# Designing a minibinder against a TusA family sulfurtransferase

The target was a sulfurtransferase TusA family protein from an Actinomycetota bacterium.

Target sequence: MSQSSEAEEVVIDARGLVCPHPVIALAQAANRAEPGSRLVLLADDPVATTDVPAWCRMREAQLLEVDRRPDHWRFVVSTTRPEGR

Starting binder sequence: IEELARRLMRAPPDEIRRIARRLDEREAERLLEHLLDEYDEADERARRGGGDGPTEAVLRKLEEIIKIFLEFYRRKLAREAASQ

In silico complex, binder last:
């Protein structure tokens, strides 16, 4: 059964994980997500604030939001093209 | 890229760092993307194969390499930003 035509949103909880795992989890989710999906990464390693933008640059993905929360960061990422094979 | 990835899989950490330092930004990006894809494939195989030791060793080595390359890639980006 198809849902409404809205893009899929995938939440990746990487809190408690340290480099390189938040980026690994993000990359894995991106590999499985449908084109145009939003990937929401939750991370509490401060290195993620530089790793996630770096990953987005590398994958040519859009970093839509970076939200600082009391004890973690929330990143919203969109991939505009499916990953090559 | 694949040849370089195979060399890294057999390299000690000091050699991995030397290679990471010498790559330019685009080379590091391509290699990181390749390594992340290899990790995903190996991880998927481990889940299907019941998580045996040889596949886990590959995953651990890939984690080490990716970590080192992310550290150097972050440094390259920070230096580039500071020069602008």
């Amino acid at each position: 059964m198809s849902q409404s035509s809205e893009a899929e949103e995938v939440v990746i909880d990487a809190r408690g994980l340290v480099c390189p795992h938040p980026v690994i989890a993000l990359a894995q989710a991106a590999n499985r997500a449908e084109p145009g999906s939003r990937l929401v990464l939750l991370a509490d390693d401060p290195v993620a604030t530089t790793d996630v933008p770096a990953w987005c640059r590398m994958r040519e993905a859009q970093l839509l939001e970076v939200d600082r929360r009391p004890d973690h960061w929330r990143f919203v990422v969109s991939t505009t093209r499916p990953e090559g094979r | 890229i694949e040849e370089l990835a195979r060399r890294l899989m057999r390299a000690p950490p000091d050699e991995i760092r030397r290679i990471a330092r010498r790559l330019d930004e685009r080379e590091a990006e391509r290699l990181l993307e390749h390594l992340l894809d290899e990790y995903d494939e190996a991880d998927e195989r481990a889940r299907r194969g019941g998580g045996d030791g040889p596949t886990e060793a590959v995953l651990r080595k890939l984690e080490e390499i990716i970590k080192i390359f992310l550290e150097f890639y972050r440094r390259k980006l920070a230096r580039e930003a500071a020069s602008q």

All structures here were computed, so every effect on binding is a prediction rather than a measurement.

## Contacts with the target's Arg57, Pro20 and Ile24

The first design made the swap Glu25Leu in helix 3 of the binder, and predicted binding was essentially unchanged. Glu25 had formed a salt bridge with the target's Arg57, whereas the uncharged leucine found no lasting partner. The binder's Leu77 and Glu80 also lost their contacts in that region. These losses cost little, which suggested that the pairing of Glu25 with Arg57 was dispensable. The starting sequence remained the best design so far.

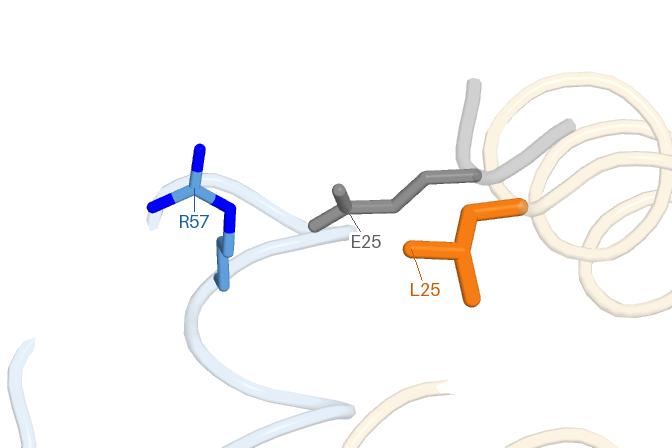
Glu25Leu beside the target's Arg57, with the old side chain in gray, the new one in orange and the target in blue. Only one of the repeated predictions is pictured each time, with dashes for its possible hydrogen bonds; only those that persist from model to model count as bonds in the text.

With Ile66Val, in helix 4, the binder underperformed in silico. Isoleucine had rested against both Pro20 and Ile24 of the target, while valine, shorter by one carbon, reached only Pro20. Both side chains are branched and nonpolar, so the likely cost was the lost reach toward Ile24. The swap was dropped.

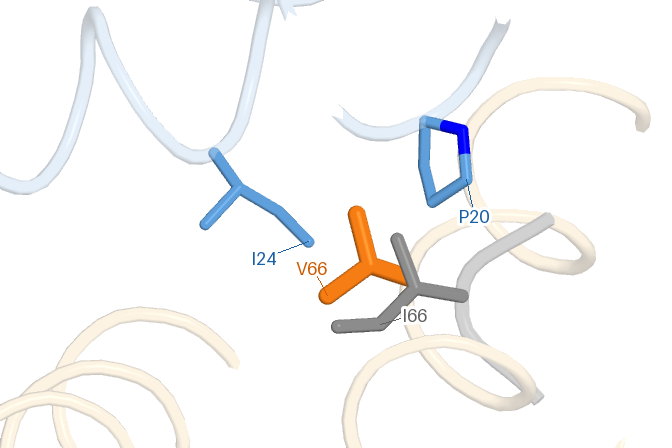
Ile66Val with the target's Pro20 and Ile24.

Ile66Ala shortened the same side chain further, and the modelled interface deteriorated sharply. Alanine also touched only the target's Pro20, but now the losses spread: the binder's Glu33, Leu36 and Leu77 no longer lay against the target's Arg59, Ala27 and Arg57, respectively. The trend from isoleucine through valine to alanine suggested that nonpolar bulk here helped seat the wider interface. Ile66 was kept.

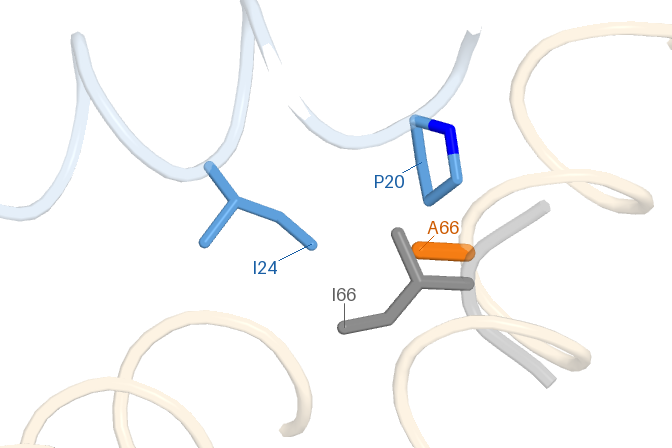
Ile66Ala with the target's Pro20 and Ile24.

## The target helix from Val47 to Arg59

The design carrying Arg74Lys, in helix 4, outperformed the starting binder in silico. Arginine had lain against the target's Thr50 and Asp51 and formed a salt bridge with the latter. Lysine preserved all of this, added a hydrogen bond to Thr50 and touched the target's Ala54, although a salt bridge between the binder's Glu44 and the target's Arg32 disappeared. Its compact charged tip probably fitted this spot better than the broad, flat end of arginine. This became the best design so far.

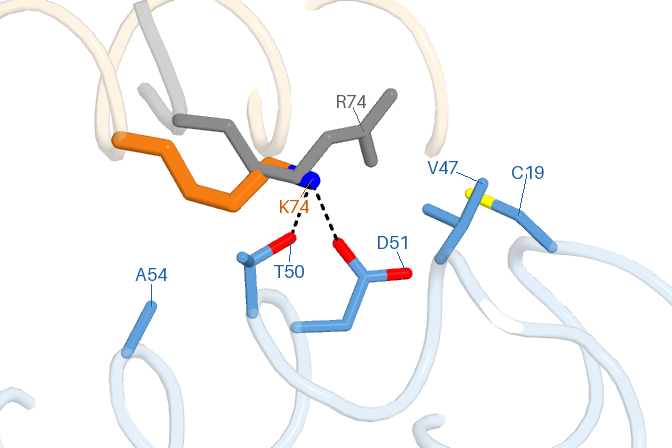
Arg74Lys among the target's Cys19, Val47, Thr50, Asp51 and Ala54.

On that background, Glu33Asp in helix 3 left predicted binding about the same. In the best design so far, Glu33 leaned on the target's Met58; the shorter aspartate gave up that contact and formed a salt bridge with the target's Arg59. The gain and the loss may have offset each other, and the swap was not adopted from this design.

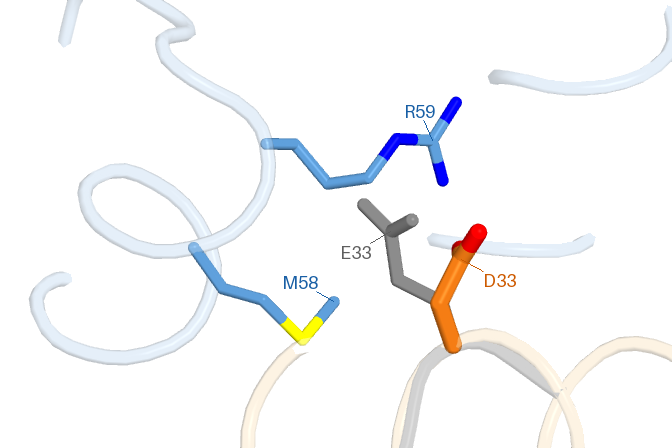
Glu33Asp next to the target's Met58 and Arg59.

Tyr73Thr, in helix 4, was expected to give a weaker binder. The tyrosine ring had covered the target's Ala54 and Met58, whereas threonine only grazed Ala54. A short side chain apparently could not span the distance to this nonpolar surface, so Tyr73 stayed.

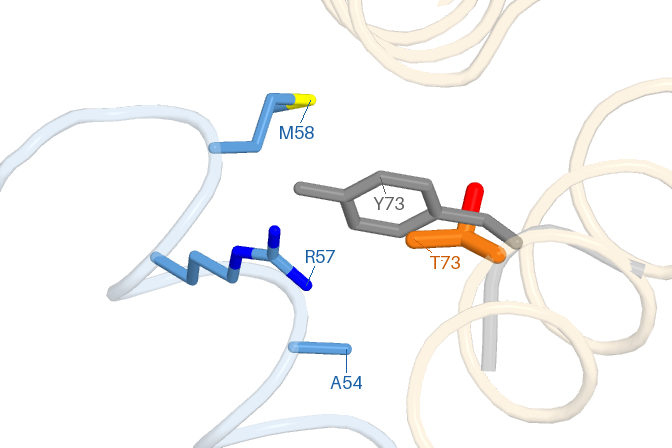
Tyr73Thr facing the target's Ala54, Arg57 and Met58.

The next design combined Glu29Met, Gly51Asp and the reversal Lys74Arg, and predicted binding was greatly reduced. Methionine at binder position 29 touched the target's Met58 as glutamate had, and binder position 51, in a loop, stayed clear of the target. The restored arginine met the target's Val47 and Thr50 but lacked lysine's hydrogen bond to Thr50, salt bridge with Asp51 and contact with Ala54.

Nearby, the binder's Leu70 gained contacts, Tyr73 exchanged its contact with the target's Met58 for a hydrogen bond to Arg57, and Leu77 came away from the target. The result agreed with a preference for lysine at position 74, but the loss could not be assigned to any one swap. None was kept.

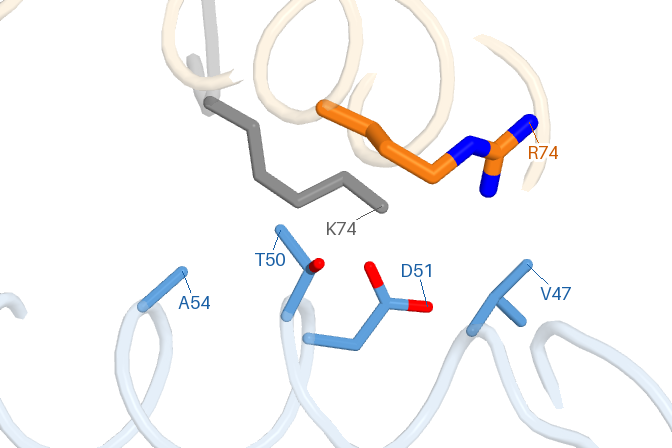
Lys74Arg with the target's Val47, Thr50, Asp51 and Ala54.

Arg47Gln, Ile66Leu and Tyr73His together made a binder that underperformed by a wide margin in silico. Neither residue at binder position 47 engaged the target steadily, and Leu66 retained isoleucine's contacts with the target's Pro20 and Ile24. His73 still met the target's Ala54 but no longer Met58. That echoed the threonine result, although the altered shape at position 66 could also have mattered. The design was set aside.

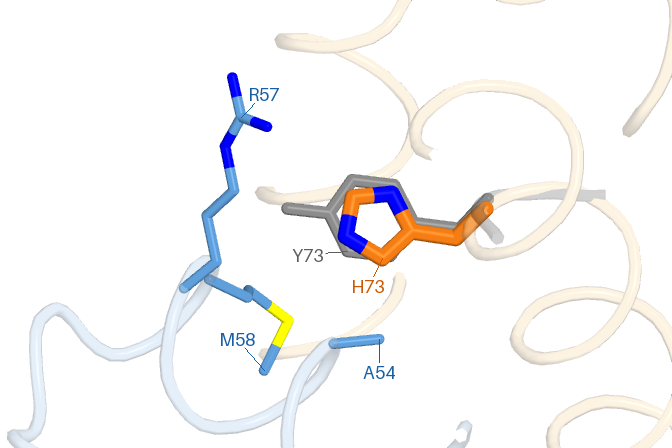
Tyr73His facing the target's Ala54, Arg57 and Met58.

Predicted binding held roughly steady with Glu29Ala, in helix 3. Alanine touched the target's Met58 just as glutamate had, which implied that this contact needed neither the negative charge nor a long side chain. With no clear gain, the binder kept Glu29.

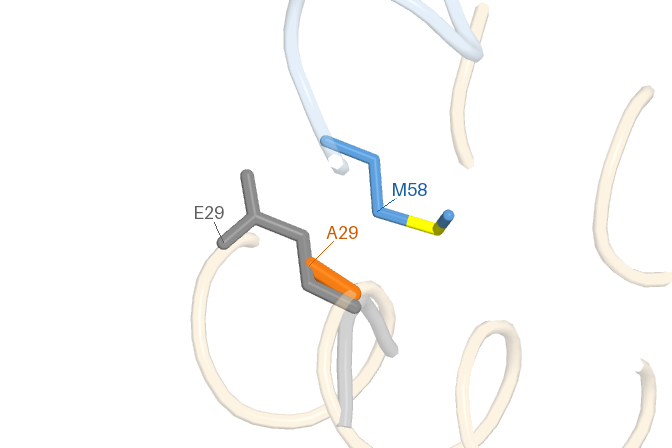
Glu29Ala beside the target's Met58.

When Glu33Asp, Ala57Arg and Leu77Ala were introduced together, the modelled interface deteriorated. Asp33 again traded contact with the target's Met58 for a salt bridge with Arg59, and binder position 57 had no stable partner before or after. Leu77 had nestled against the target's Ala54 and Arg57, whereas alanine merely brushed Arg57. Since Glu33Asp alone had been neutral, the missing leucine was a plausible cause, though it was not tested separately. These swaps were not carried forward.

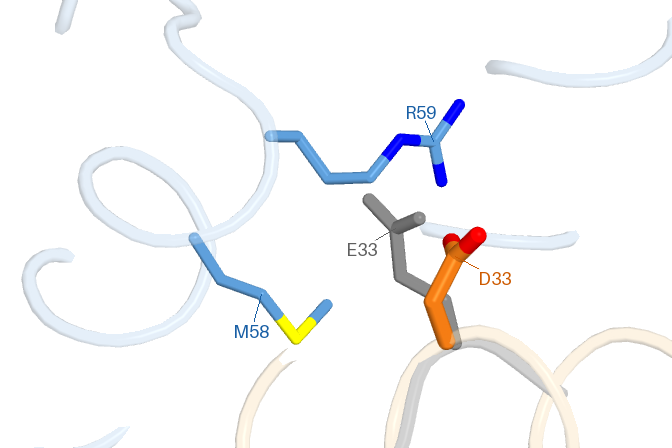
Glu33Asp, from the design with Ala57Arg and Leu77Ala, near the target's Met58 and Arg59.

A design with Glu25Ile, Glu33Asp and Val58Ile was expected to be a stronger binder. This time Asp33 formed the salt bridge with the target's Arg59 while staying in touch with Met58, and the binder's Tyr73 gained a hydrogen bond to the backbone of that methionine. Ile25 gave up the salt bridge with the target's Arg57, and binder position 58 made no lasting contact as either valine or isoleucine.

Glu33Asp had not helped alone, so the gain presumably involved one or both isoleucines, perhaps through the way the binder's helices settled together. All three swaps joined Lys74 in the new best design so far.

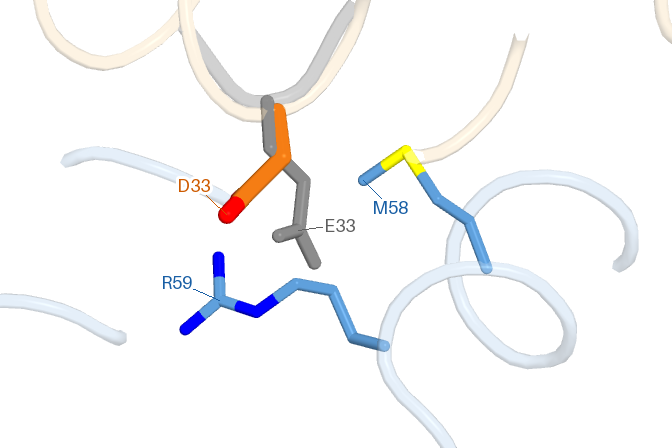
Glu33Asp, from the design with Glu25Ile and Val58Ile, near the target's Met58 and Arg59.

## Around the target's Pro20 and Met58

Lys67Ile, in helix 4, made little difference to predicted binding. Lysine had touched the target's Pro20, and isoleucine reached both Pro20 and the adjacent Cys19. Elsewhere, the binder's Glu29 gained a salt bridge with the target's Arg57, while its Leu70 lost touch with the target's Val23. Contacts seemed to have been redistributed without net benefit, and Lys67 was retained.

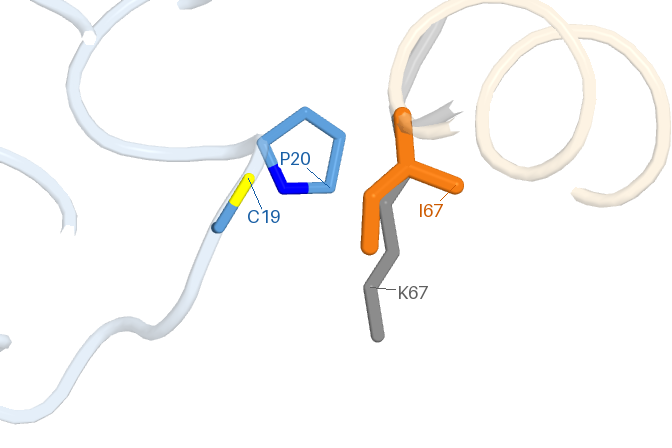
Lys67Ile beside the target's Cys19 and Pro20.

The modelled interface deteriorated severely with Leu32Phe, in helix 3. Phenylalanine met the target's Met58 as leucine had, but the binder's Asp33, Leu36 and Asp37 lost their respective interactions with the target's Met58, Val23 and Asn31. The binder's Arg47 also came close to the similarly charged Arg32 of the target, and its Leu70 gained a contact with the target's Asp51. The large, rigid ring probably displaced helix 3, so the swap was dropped even though its own contact survived.

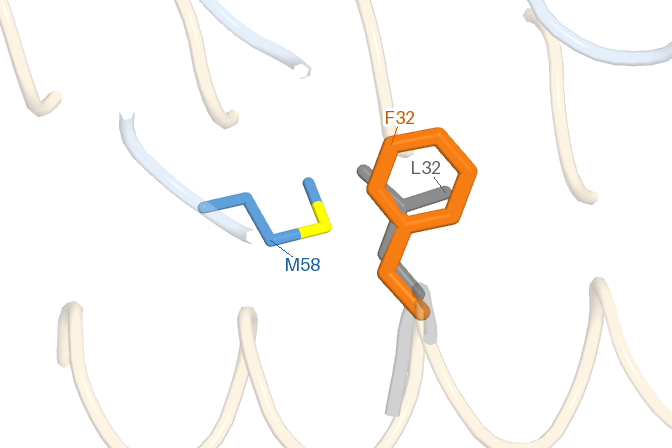
Leu32Phe against the target's Met58.

Leu32Phe was then combined with His34Tyr and Asp40Asn, and this design also underperformed badly in silico. Phe32 still touched the target's Met58, and binder position 34 had no steady partner in either form. Asp40 had made hydrogen bonds to the target's Gln28 and Asn31 and a salt bridge with Arg32; neutral asparagine kept only the bond to Gln28. The losses at the binder's Asp33, Leu36 and Asp37 recurred. Because Leu32Phe alone had caused a large drop, the cost of the other swaps remained unknown, and none was kept.

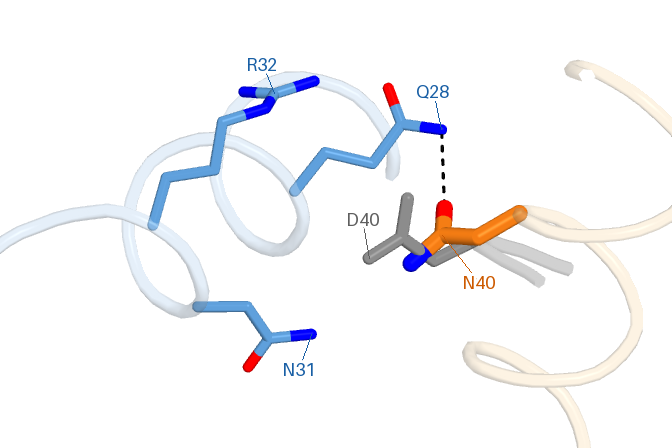
Asp40Asn with the target's Gln28, Asn31 and Arg32.

Glu29Trp reduced predicted binding. Tryptophan preserved the contact with the target's Met58 and added a hydrogen bond to its backbone, but farther along helix 3 the binder's Asp40 lost its hydrogen bond to the target's Gln28. Given that alanine had been tolerated here, the bulky ring may have gained its local bond at the expense of the fit elsewhere. Glu29 stayed.

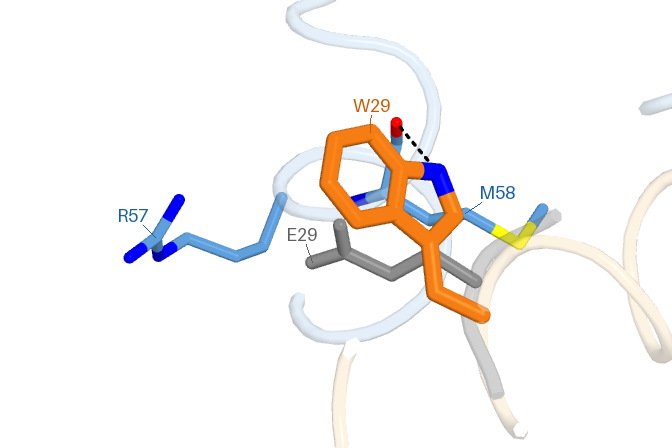
Glu29Trp near the target's Arg57 and Met58.

## The target's Val23 to Arg32 stretch and the Ala54 patch

With Asp40Trp, in helix 3, the design was expected to be a weaker binder. Tryptophan lay against the target's Gln28 and Asn31 but reproduced neither aspartate's hydrogen bonds to them nor its salt bridge with Arg32. The binder's Asp37 and Tyr73 lost hydrogen bonds as well, and its Leu36 left the target's Val23, although its Lys67 reached the target's Cys19. This polar patch appeared to suit a small, charged acceptor better than a large ring, and Asp40 was kept.

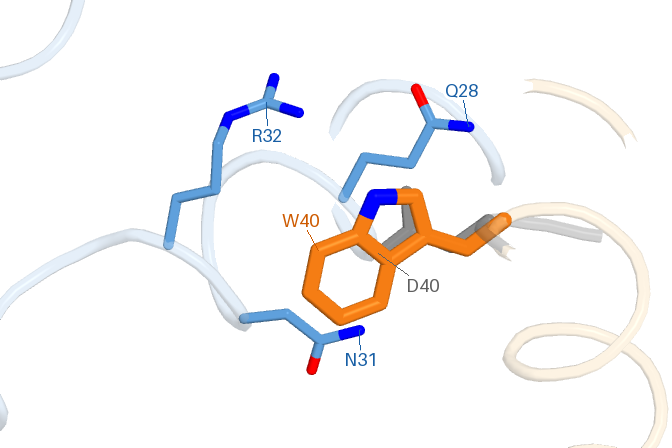
Asp40Trp with the target's Gln28, Asn31 and Arg32.

Predicted binding was sharply reduced by Leu36Ser, one turn away on the same helix. Leucine had sat among the target's Val23, Ile24 and Ala27, and the small, polar serine held none of them. The binder's Asp33, Asp40 and Leu70 also lost interactions with the target's Met58, Asn31 and Pro20, respectively. Losses on both binder helices suggested that Leu36 served as a hydrophobic anchor, and it remained in place.

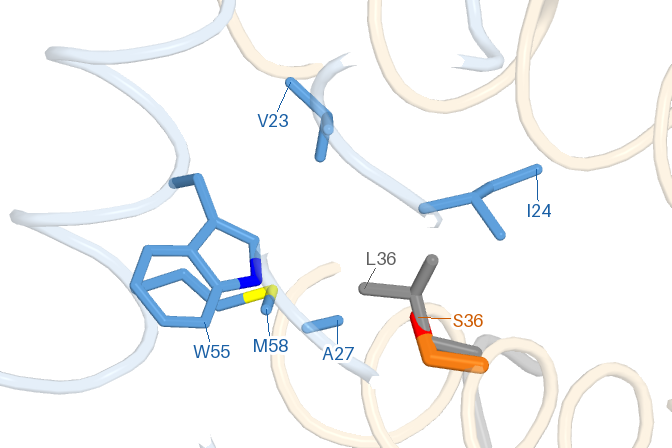
Leu36Ser among the target's Val23, Ile24, Ala27, Trp55 and Met58.

The design with Leu77Phe, in helix 4, underperformed heavily in silico. Leucine had touched the target's Ala54 and Arg57, while phenylalanine kept only Arg57. The binder's Tyr73 lost its hydrogen bond to the backbone of the target's Met58, and its Glu80 lost the salt bridge with Arg57. As at position 32, a ring seemed to fit poorly in a space that suited leucine. The swap was dropped.

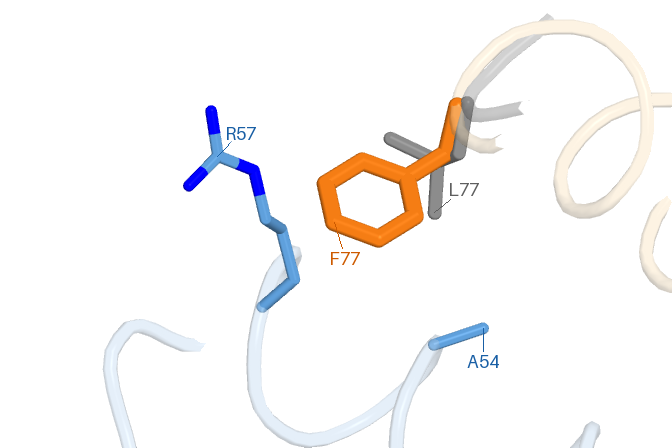
Leu77Phe beside the target's Ala54 and Arg57.

## The interface as a whole

The best design overall carried Glu25Ile, Glu33Asp, Val58Ile and Arg74Lys. It far outperformed the starting binder in silico, and its interface was predicted with confidence.

Final binder sequence: IEELARRLMRAPPDEIRRIARRLDIREAERLLDHLLDEYDEADERARRGGGDGPTEAILRKLEEIIKIFLEFYKRKLAREAASQ

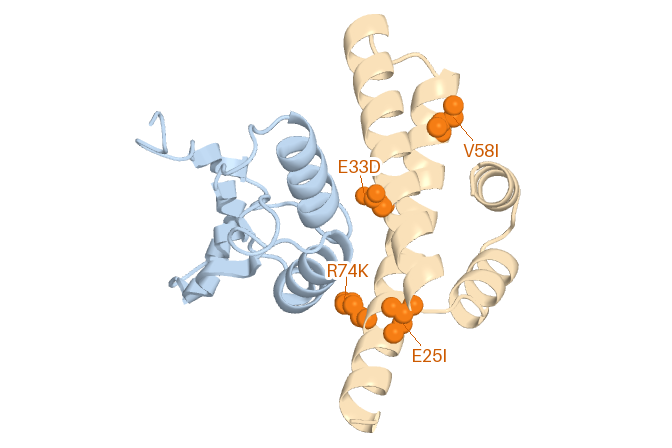
The final complex, with the target in pale blue, the binder in pale orange and the side chains that differ from the start as orange spheres.

The predictions favored a nonpolar core presented by binder helices 3 and 4. Leu36 covered the target's Val23, Ile24 and Ala27, and Ile66 spanned its Pro20 and Ile24; smaller residues fared worse at both positions. The binder's Leu32, Tyr73 and Leu77 covered the surface around the target's Ala54 and Met58, with leucine preferred over phenylalanine at 32 and 77, and tyrosine over threonine at 73. The binder's Leu70 also lay in this core but was never varied.

Around the core, the models favored complementary charges: lysine at binder position 74 for the target's Thr50 and Asp51, and aspartate at 40 for its Gln28, Asn31 and Arg32. Aspartate at 33 paired with the target's Arg59, but accompanied a gain only alongside Ile25 and Ile58. Binder positions 25, 29 and 67 were more forgiving, accepting leucine, alanine and isoleucine, respectively.

By these predictions, the changes to avoid were shrinking the side chains at binder positions 36, 66 and 73, and placing bulky aromatic rings at 29, 32, 40 or 77.